# Designing an antibody against Death-inducer obliterator 1

Our target is the TFIIS central domain of mouse Death-inducer obliterator 1: IRQNIRRSLKEILWKRVNDSDDLIMTENEVGKIALHIEKEMFNLFQVTDNRYKSKYRSIMFNLKDPKNQGLFHRVLREEISLAKLVRMKPEELVSKELSMWTEKPTKSVIESRTKLLNESK

We start from this antibody Fv, each chain numbered sequentially: VH: EVQLVESGAEVKKPGSSVKVSCKASGGSFRRSIFSWVRQAPGQGLEWMGRINLVNGKTRYAQKFQGRVTITADESTSTAYMELSSLRSEDTAVYYCARLERSSPRGYSDYWGQGTTVTVSS VL: QSALTQPASVSGSLGQSVTISCTGTSSNIGGGDPVSWYQQHPGKAPNLMIYDTLRASGVSNRFSGSKSGNTASLTISGLQAEDEADYYCSSQTTSTVGVFGGGTKLTVL

Folding the sequences together gives this model.
């Protein structure tokens, strides 16, 4: 399962990087980040139980969100440690782009995203 | 040593086109973004567009959409900018700029010497 | 192009510090887009000083960049005569087409 998660994280990140016109990254560099994220998730839980899988889904959901530019760029530029990333609460992962019309996500948007991520166990 | 050498100065008639070349030496040509920036006499910098050499994607400033084409030839390590339907207000120095990323947080740029394009009747 | 607003000029004395502002909108700087700073001496090509808040390779630690809200700032400490130049901010992400501010002329007194 750990190998499948590493592959899935890499595919998600690489597709998004390769679709952009403003990022200078190779597939190999993206693969190293994906590997490191998975290693930090496993280090946090030491097993591949439902907590590990739930964390994976939470991180994956937010890294797939095209409106979440802040988290995506901070992860790629290593401005946030990956040990910190895997410990972040769902509200810390929320896209700033969701709030650019209102400056911040509304409470209901945050609660909906949090509930969705937690239920995808 | 990374260097960018642009093609020589040009004098053009209104309605014609100009194609400026930017030959790169040193560094990794593929792992960069090439931008074209112009500067009219006594004026500030004006971004025209870019090409991401990792994936070939281009983006143009709205002002130049339909008149500008940015390309690259990997075999000659040369980027090109072609501007059509020239007017007197297109008289400017045209710079190519290469953004290179050497590490996750390490960025360097390199600029050509500038190509003077004069549009006069 | 969208406006990134810079003061037309700033000045400072040798050895002092100055800050140059670059104000955008919630759709560019306020949305998290990287802001770059360029230095240009008369008759020369521009040179990247800051990519977002990171100093470009080889740039003196006297130069620093920061962002808060819709505003990015370039701070130059320990002013030297060679710092006298034009300074441009730029925002160049997929969500914002590349744009330069109007430029700020720095005079060192």
């Amino acid at each position: 399962i750990r190998q499948n998660i590493r592959r899935s994280l890499k595919e998600i990140l690489w597709k998004r990087v390769n679709d952009s016109d403003d990022l200078i990254m190779t597939e190999n560099e993206v693969g190293k980040i994906a590997l490191h994220i998975e290693k930090e998730m496993f280090n946090l839980f030491q097993v591949t139980d439902n907590r590990y899988k739930s964390k994976y889904r939470s991180i994956m959901f937010n890294l797939k969100d095209p409106k979440n530019q802040g988290l995506f760029h901070r992860v790629l530029r290593e401005e946030i440690s990956l040990a910190k990333l895997v410990r972040m609460k769902p509200e810390e992962l929320v896209s700033k782009e969701l709030s650019m019309w209102t400056e911040k996500p509304t409470k209901s948007v945050i609660e909906s995203r949090t509930k969705l991520l937690n239920e995808s166990k | 040593e990374v260097q960018l050498v642009e093609s020589g100065a040009e004098v053009k008639k209104p309605g014609s086109s100009v194609k400026v070349s930017c030959k790169a030496s040193g560094g990794s040509f593929r792992r960069s973004i090439f931008s074209w920036v112009r500067q009219a006499p006594g004026q500030g910098l004006e971004w025209m567009g870019r090409i991401n050499l990792v994936n070939g994607k281009t983006r143009y400033a709205q002002k130049f959409q339909g008149r500008v084409t940015i390309t690259a030839d990997e075999s000659t390590s040369t980027a090109y900018m072609e501007l059509s339907s020239l007017r007197s207000e297109d008289t400017a120095v045209y710079y190519c700029a290469r953004l290179e990323r050497s590490s996750p947080r390490g960025y360097s740029d390199y600029w050509g010497q500038g190509t003077t394009v004069t549009v006069s009747s | 192009q969208s406006a990134l607003t810079q003061p037309a000029s700033v000045s400072g004395s040798l050895g002092q510090s100055v800050t140059i502002s670059c104000t955008g909108t919630s759709s560019n700087i306020g949305g998290g887009d990287p802001v770059s700073w360029y230095q240009q001496h008369p008759g020369k090509a521009p040179n990247l000083m800051i990519y977002d808040t990171l100093r470009a390779s080889g740039v003196s630690n006297r130069f620093s960049g920061s962002k808060s809200g819709n505003t990015a700032s370039l701070t130059i400490s320990g002013l030297q005569a060679e710092d006298e130049a034009d300074y441009y901010c730029s925002s160049q992400t997929t969500s914002t087409v590349g744009v330069f501010g109007g430029g700020t002329k720095l005079t060192v007194l």

Every structure and every effect on binding here comes from a prediction model, not from a laboratory measurement.

## Light Leu54Thr

We begin in CDR-L2, where light Leu54Thr replaces a leucine that makes no lasting contact with the target. The predicted verdict is neutral, so the starting design remains our template, the best design so far and the one we mutate next.

Threonine makes no lasting contact either, which probably explains the tie, although the antibody shifts and heavy Arg105 meets target Glu79.

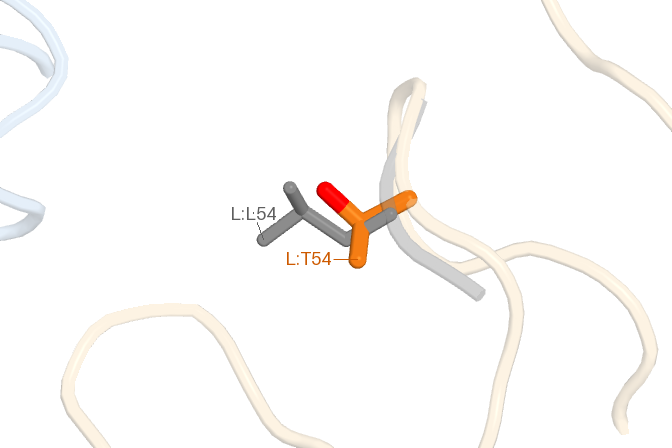
Light Leu54Thr, with the old side chain gray and the new one orange; target residues, blue in close-ups, are too distant to appear. Dashes in these pictures mark polar contacts in a single prediction; the description keeps to bonds found in a majority of the models.

## Light Gly31Ser

Light Gly31Ser adds a small polar side chain to CDR-L1, where the glycine only grazes target Glu97. Carrying it, the antibody is predicted to bind better than the template, and this mutant takes its place.

The serine forms a backbone-to-backbone hydrogen bond with target Gln69. Since that bond does not use the hydroxyl, serine may help by restricting a flexible loop to a shape that suits the target.

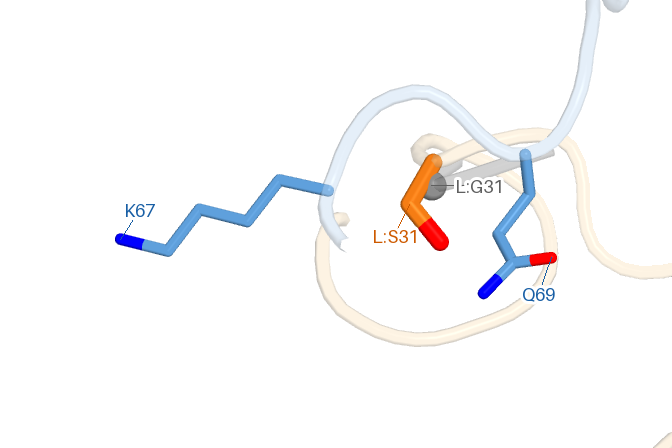
Light Gly31Ser with target Lys67 and Gln69, the old binder overlaid on the new pose.

## Light Asp33Asn

Two residues along, light Asp33Asn removes the charge from an aspartate that brushes target Gln69. Predicted binding goes down, and we keep the template.

Asparagine rests more fully against Gln69, but heavy Arg50 and Arg101 lose their hydrogen bonds to the backbone of target Asp21 and Leu76, respectively. Those distant losses may outweigh the closer local fit.

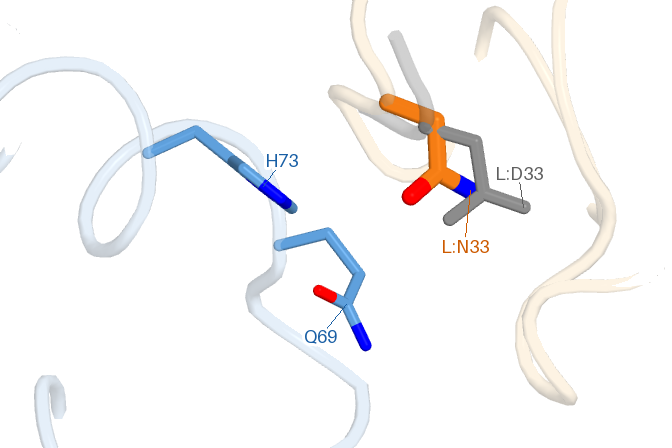
Light Asp33Asn with target Gln69 and His73.

## Heavy Arg101Met

Now consider heavy Arg101Met, in CDR-H3. The arginine lies against target Ile24, hydrogen-bonds to the backbone of target Ile24 and Leu76, and forms a salt bridge with target Glu29. Following the mutation, predicted binding is sharply reduced, so arginine stays.

The model cannot place this mutant reliably. Methionine keeps a long, flexible chain but has neither charge nor side-chain hydrogen-bond donors, and losing both with no other mutation to compensate is the likely problem.

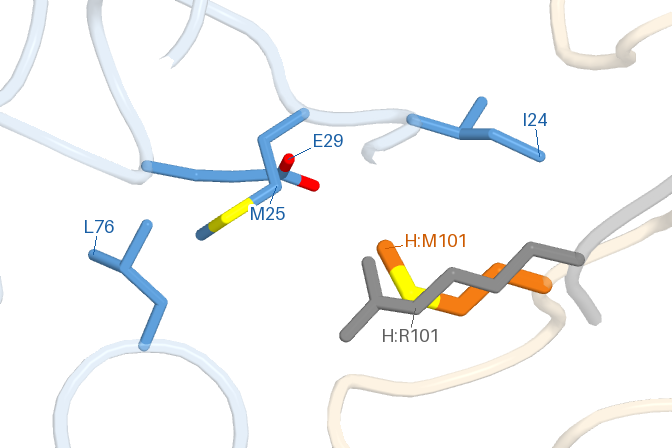
Heavy Arg101Met with target Ile24, Met25, Glu29 and Leu76.

## Light Asp33Asn and Thr96Gly

Light Asp33Asn returns, now with light Thr96Gly in CDR-L3. The aspartate skims target Gln69, while the threonine has no regular partner. The pair is predicted to impair binding, and we keep neither.

Asparagine again settles against Gln69, and the glycine just reaches target Asp21. Heavy Arg101 once more loses its bond to the backbone of target Leu76, which suggests a cost shared by both mutants carrying this asparagine.

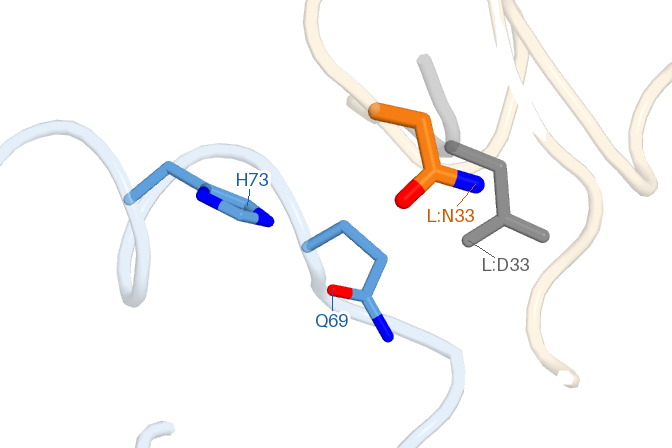
Light Asp33Asn in the double mutant, with target Gln69 and His73.

## Heavy Arg31Ile and light Pro34Ile

Heavy Arg31Ile replaces a CDR-H1 arginine salt-bridged to target Glu29, and light Pro34Ile replaces a CDR-L1 proline resting on target His73. This mutant is expected to bind far more weakly than the template, so we set it aside.

Light Ile34 still meets His73, but heavy Ile31 only grazes target Ile24, and light Tyr51 loses target Arg77. The missing salt bridge could be responsible, as could a loop loosened by removing proline. We cannot separate the two.

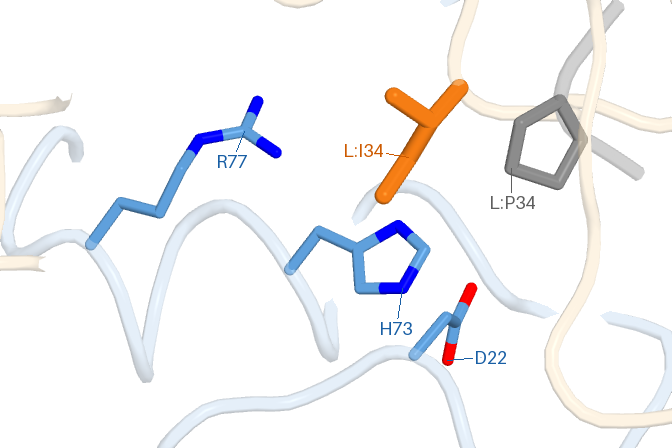
Light Pro34Ile with target Asp22, His73 and Arg77.

## Light Tyr51Trp

Light Tyr51Trp enlarges a framework ring that lies against target Arg77. The computed verdict is a loss, and tyrosine stays.

Tryptophan keeps Arg77 and adds target Glu79 and Ile110. However, the antibody moves, and heavy Arg50 and Asn55 lose their bonds to the backbone of target Asp21 and Asn18. Other bonds form, but the larger ring seems to impose a less favorable fit overall.

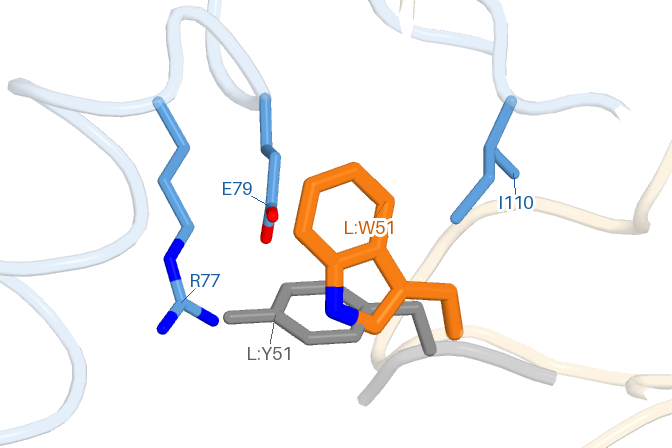
Light Tyr51Trp with target Arg77, Glu79 and Ile110, the old binder overlaid on the new pose.

## Heavy Ser32Ile

Back in CDR-H1, heavy Ser32Ile puts a hydrophobic side chain where serine lightly touches target Ile24. With it, the antibody is predicted to be severely impaired relative to the template, which we retain.

No dependable pose emerges, so we have no new contacts to read. Perhaps a bulky side chain does not fit this part of the loop, even with a hydrophobic partner nearby.

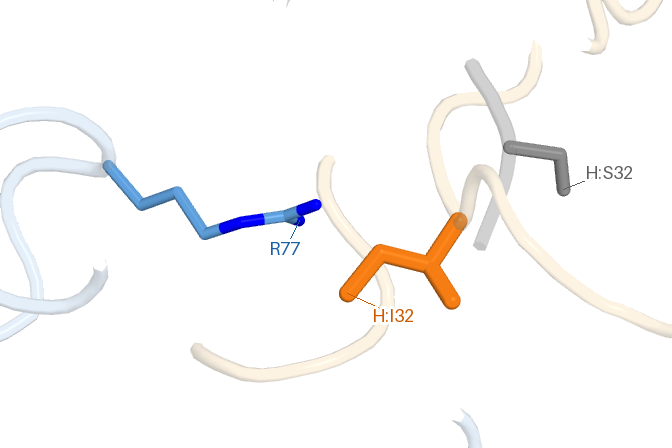
Heavy Ser32Ile with target Arg77, the old binder overlaid on the new pose.

## Heavy Arg31Asn, Ser32Tyr and Arg59Lys

This mutant combines heavy Arg31Asn, Ser32Tyr and Arg59Lys. Heavy Arg31 pairs with target Glu29, heavy Ser32 brushes target Ile24, and heavy Arg59, in CDR-H2, forms a salt bridge with target Asp21. Predicted binding goes down steeply, and all three are dropped.

Again the model settles on no trustworthy arrangement. Removing heavy Arg31 and enlarging heavy Ser32 both echo earlier large losses, but we cannot assign the blame to any one mutation.

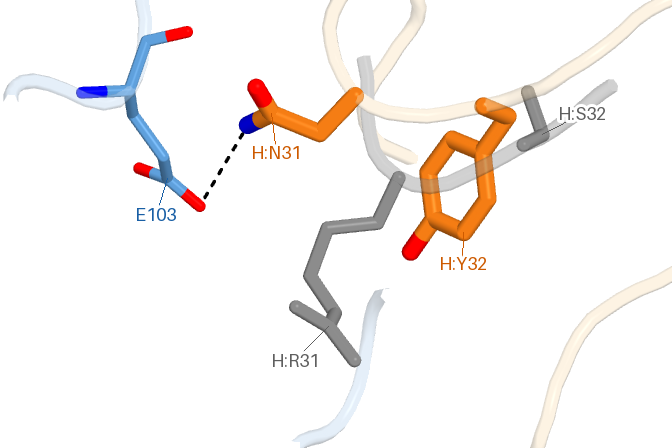
Heavy Arg31Asn and Ser32Tyr with target Glu103, the old binder overlaid on the new pose.

## Light Leu54Thr and Gly98Arg

Here light Leu54Thr comes with light Gly98Arg, in CDR-L3. In the current template the leucine rests on target Glu79, while the glycine has no stable contact. Following these mutations, predicted binding is enhanced, and both enter the template.

Threonine lets go of Glu79, while arginine lies against target Asp21 and forms a salt bridge. The antibody shifts, and heavy Arg50 trades its bonds with Asp21 for the backbone of target Asn18 and Ser20. A positive charge suits this acidic loop, and Leu54Thr alone is neutral in the starting design, so arginine is the likelier contributor.

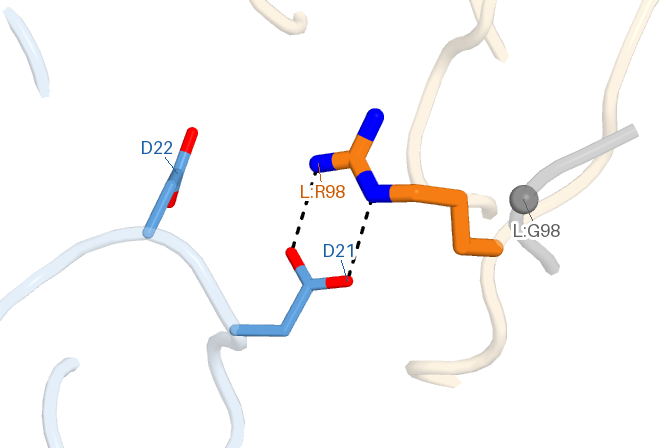
Light Gly98Arg with target Asp21 and Asp22.

## Light Pro34Tyr and Asp52Ile

Light Pro34Tyr replaces the proline on target His73, while light Asp52Ile removes a CDR-L2 negative charge close to another, target Glu79. The model indicates that the pair greatly impairs binding, so the template stands.

Tyrosine hydrogen-bonds to target Glu79 and the His73 backbone, and both new residues meet target Arg77. Yet the pose changes, and light Ser31 no longer rests on target Gln69. These attractive local contacts may come at the expense of the wider interface.

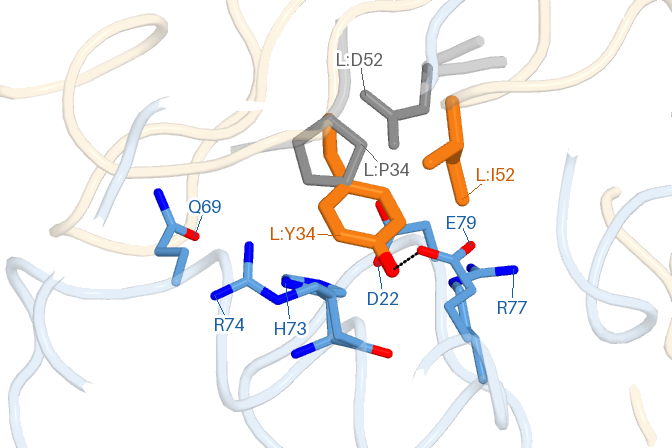
Light Pro34Tyr and Asp52Ile with target residues including His73, Arg77 and Glu79, the old binder overlaid on the new pose.

## Heavy Arg50His with light Ser31Tyr and Thr96Phe

Heavy Arg50His replaces the CDR-H2 arginine bonded to the backbone of target Asn18 and Ser20. Light Ser31Tyr replaces the serine bonded to target Gln69 and Gly70, and light Thr96Phe the threonine now resting on target Asp19. This mutant is predicted to bind much more weakly than the template, and goes no further.

Histidine touches target Asp21 but makes neither backbone bond. Tyrosine keeps the Gly70 bond and reaches target Lys67, Asn68 and Ser99, while phenylalanine stays on Asp19. Light positions 31, 33 and 92 all lose contacts with Gln69, which, together with the missing arginine bonds, plausibly explains the drop.

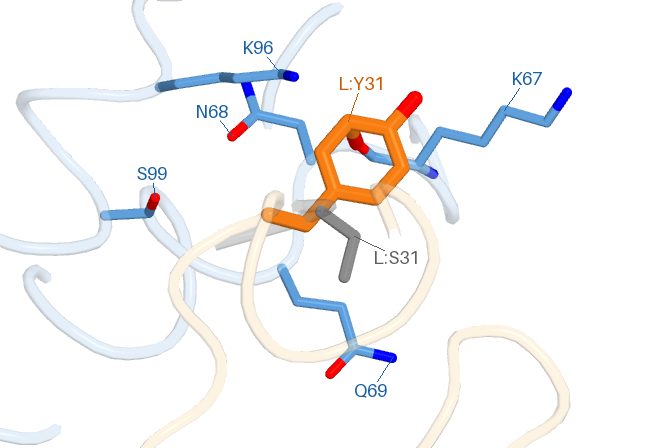
Light Ser31Tyr with target Lys67, Asn68, Gln69, Lys96 and Ser99.

## Heavy Ile33Val, Asn52Trp and Asn55Thr

Heavy Ile33Val trims a CDR-H1 residue touching target Asp21 and Ile24. In CDR-H2, heavy Asn52Trp replaces a residue skimming target Val17, Ser20 and Leu23, and heavy Asn55Thr replaces one hydrogen-bonded to target Asn18. Carrying all three, the antibody is slightly improved in predicted binding and becomes the template.

Valine keeps only Asp21, and threonine scarcely reaches Asn18. Tryptophan, though, hydrogen-bonds to Asn18 and lies against both it and Ile24. It seems to take over what the other two give up, which would fit a small net gain, but no mutant isolates it.

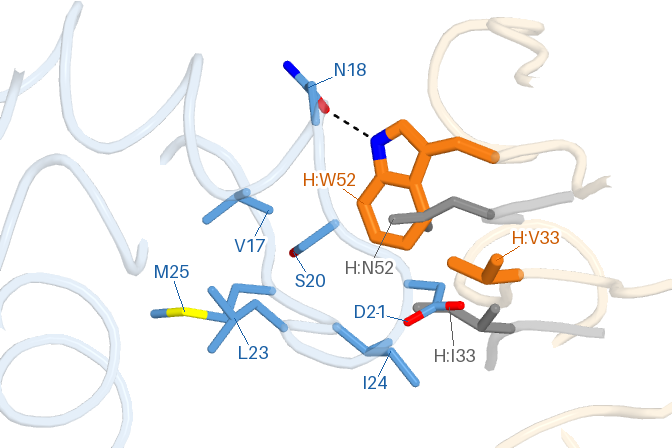
Heavy Asn52Trp and Ile33Val with target residues including Asn18, Asp21 and Ile24.

## Light Gly32Leu and Thr96Arg

Light Gly32Leu adds bulk where CDR-L1 passes close to target Gln69, Gly70, Arg74 and Lys96. Light Thr96Arg puts a positive charge where threonine meets target Asp19. The predicted verdict is a large loss, and we keep neither.

The pose is too uncertain to interpret. Leucine may crowd a close approach that glycine allows, although the arginine could also be at fault.

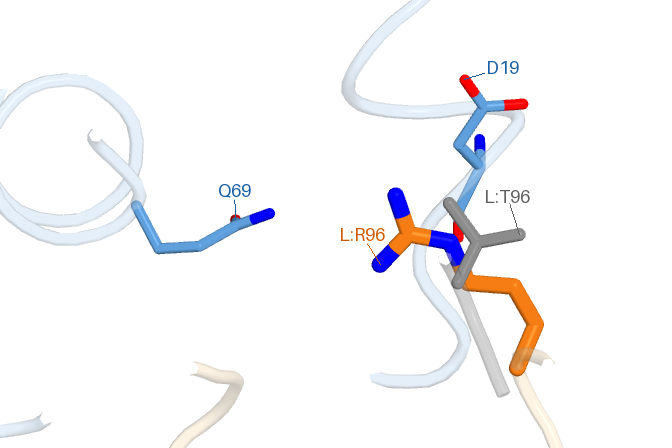
Light Thr96Arg with target Asp19 and Gln69.

## Heavy Lys57Leu with light Gly32Ser and Asp52Gln

Heavy Lys57Leu changes a CDR-H2 residue with no regular partner, and light Gly32Ser changes that same glycine near target Gln69. Light Asp52Gln neutralizes an aspartate that now forms salt bridges with target Arg74 and Arg77. With these mutations, modelled binding is greatly impaired, and the template is unchanged.

We again get no reliable placement. Losing the salt bridges is a plausible cause, and even serine may disturb the loop at light position 32.

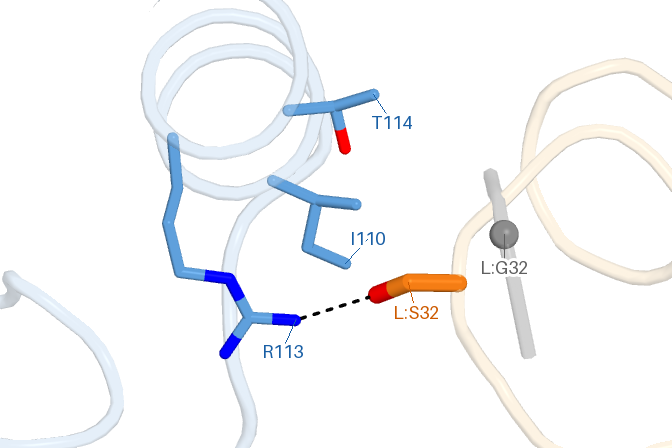
Light Gly32Ser with target Ile110, Arg113 and Thr114, the old binder overlaid on the new pose.

## Heavy Val33Lys, Arg101Leu and Arg105Glu

Heavy Val33Lys adds a charge where valine touches target Asp21. In CDR-H3, heavy Arg101Leu replaces the arginine contacting target Ile24, Met25 and Leu76, and heavy Arg105Glu reverses a charge beside target Arg77 and Glu79. Predicted binding goes down slightly, so the template stays.

Lysine hydrogen-bonds to the backbone of target Val17, Ser20 and Leu23. Leucine finds target Arg113, Leu116 and Leu117, while glutamate makes only glancing contacts. The new interactions may offset most of what CDR-H3 gives up.

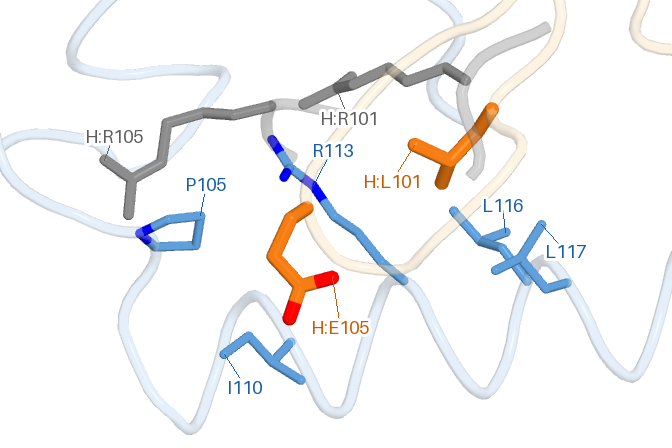
Heavy Arg101Leu and Arg105Glu with target residues including Arg113, Leu116 and Leu117, the old binder overlaid on the new pose.

## Heavy Pro104Trp

Heavy Pro104Trp places a large ring in CDR-H3, where proline lies against target Arg77 and Glu78. By the prediction, it probably makes no difference to binding, and we keep proline.

Tryptophan retains Glu78, reaches target Ile110 and Arg113, and bonds through its backbone to target Thr114. Meanwhile heavy Arg101 loses target Met25 and Leu76 and gains Leu117. This looks like an even exchange.

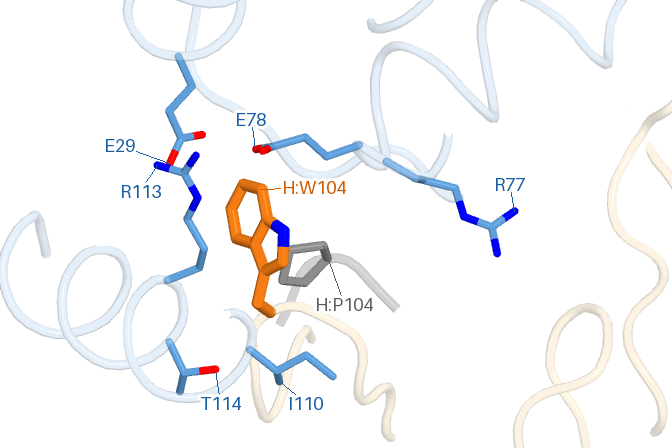
Heavy Pro104Trp with target residues including Glu78, Ile110, Arg113 and Thr114, the old binder overlaid on the new pose.

## Heavy Val54Trp, Leu99Lys and Arg101Ile

Heavy Val54Trp enlarges a CDR-H2 residue on target Trp14. In CDR-H3, heavy Leu99Lys replaces a leucine on target Asp22 and Ile24, and heavy Arg101Ile replaces the arginine contacting target Ile24, Met25 and Leu76. This mutant is expected to bind about as strongly as the template, which we keep.

Tryptophan spreads across target Trp14, Ile24, Met25 and Thr26, lysine keeps Asp22, and isoleucine meets target Ile24 and Leu116. Broader packing may compensate for the missing arginine, which appears replaceable in some combinations.

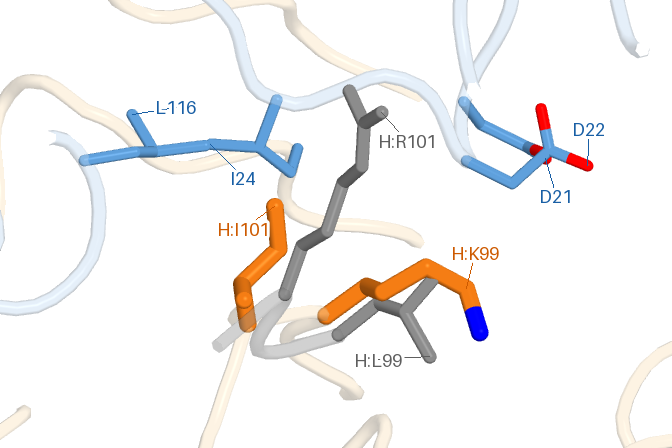
Heavy Arg101Ile and Leu99Lys with target Asp21, Asp22, Ile24 and Leu116, the old binder overlaid on the new pose.

## What this target wants from a binder

The best design overall carries light Gly31Ser, Leu54Thr and Gly98Arg with heavy Ile33Val, Asn52Trp and Asn55Thr. It is predicted to bind far better than the start, with a confidently modelled interface.

Here is its sequence: VH: EVQLVESGAEVKKPGSSVKVSCKASGGSFRRSVFSWVRQAPGQGLEWMGRIWLVTGKTRYAQKFQGRVTITADESTSTAYMELSSLRSEDTAVYYCARLERSSPRGYSDYWGQGTTVTVSS VL: QSALTQPASVSGSLGQSVTISCTGTSSNIGSGDPVSWYQQHPGKAPNLMIYDTTRASGVSNRFSGSKSGNTASLTISGLQAEDEADYYCSSQTTSTVRVFGGGTKLTVL

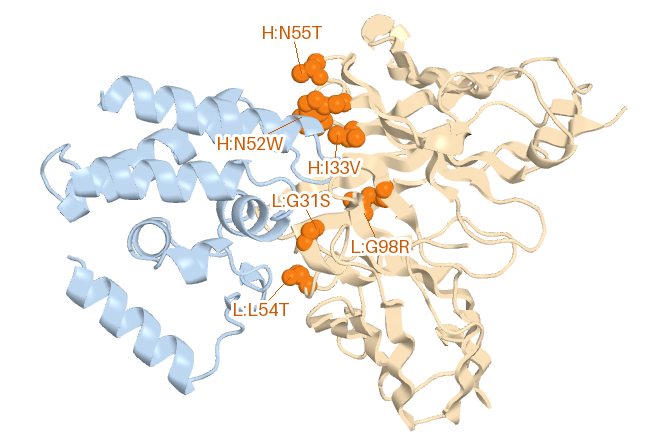
The final complex, with the target pale blue, the binder pale orange and the side chains that differ from the start as orange spheres.

The predictions favor a well-placed positive charge at the target's acidic loop, where light Arg98 pairs with Asp21 and Asp22. Around it they favor hydrogen-bond donors and hydrophobic surface: heavy Arg50 bonds to the backbone of target Asp19, heavy Trp52 bonds to target Asn18, and heavy Trp52, Leu99 and Arg101 cover target Ile24. Heavy Arg31 adds a salt bridge to target Glu29.

Along the target helix from Gln69 to Arg77, they favor compact residues in CDR-L1, namely light Ser31 with its backbone bonds, Gly32, Asp33 and Pro34. Beside these, light Tyr51 lays a ring against target Arg77, and light Asp52 supplies a negative charge for target Arg74 and Arg77.

They disfavor bulk at heavy position 32, tryptophan at light 51, asparagine at light 33, and methionine alone in place of heavy Arg101. Large side chains in CDR-L1 and removing the charge of heavy Arg31 or light Asp52 also look unfavorable, though we see those only in combinations. Throughout, extra contacts at one residue do not ensure better predicted binding, so we have to ask what the rest of the interface gives up.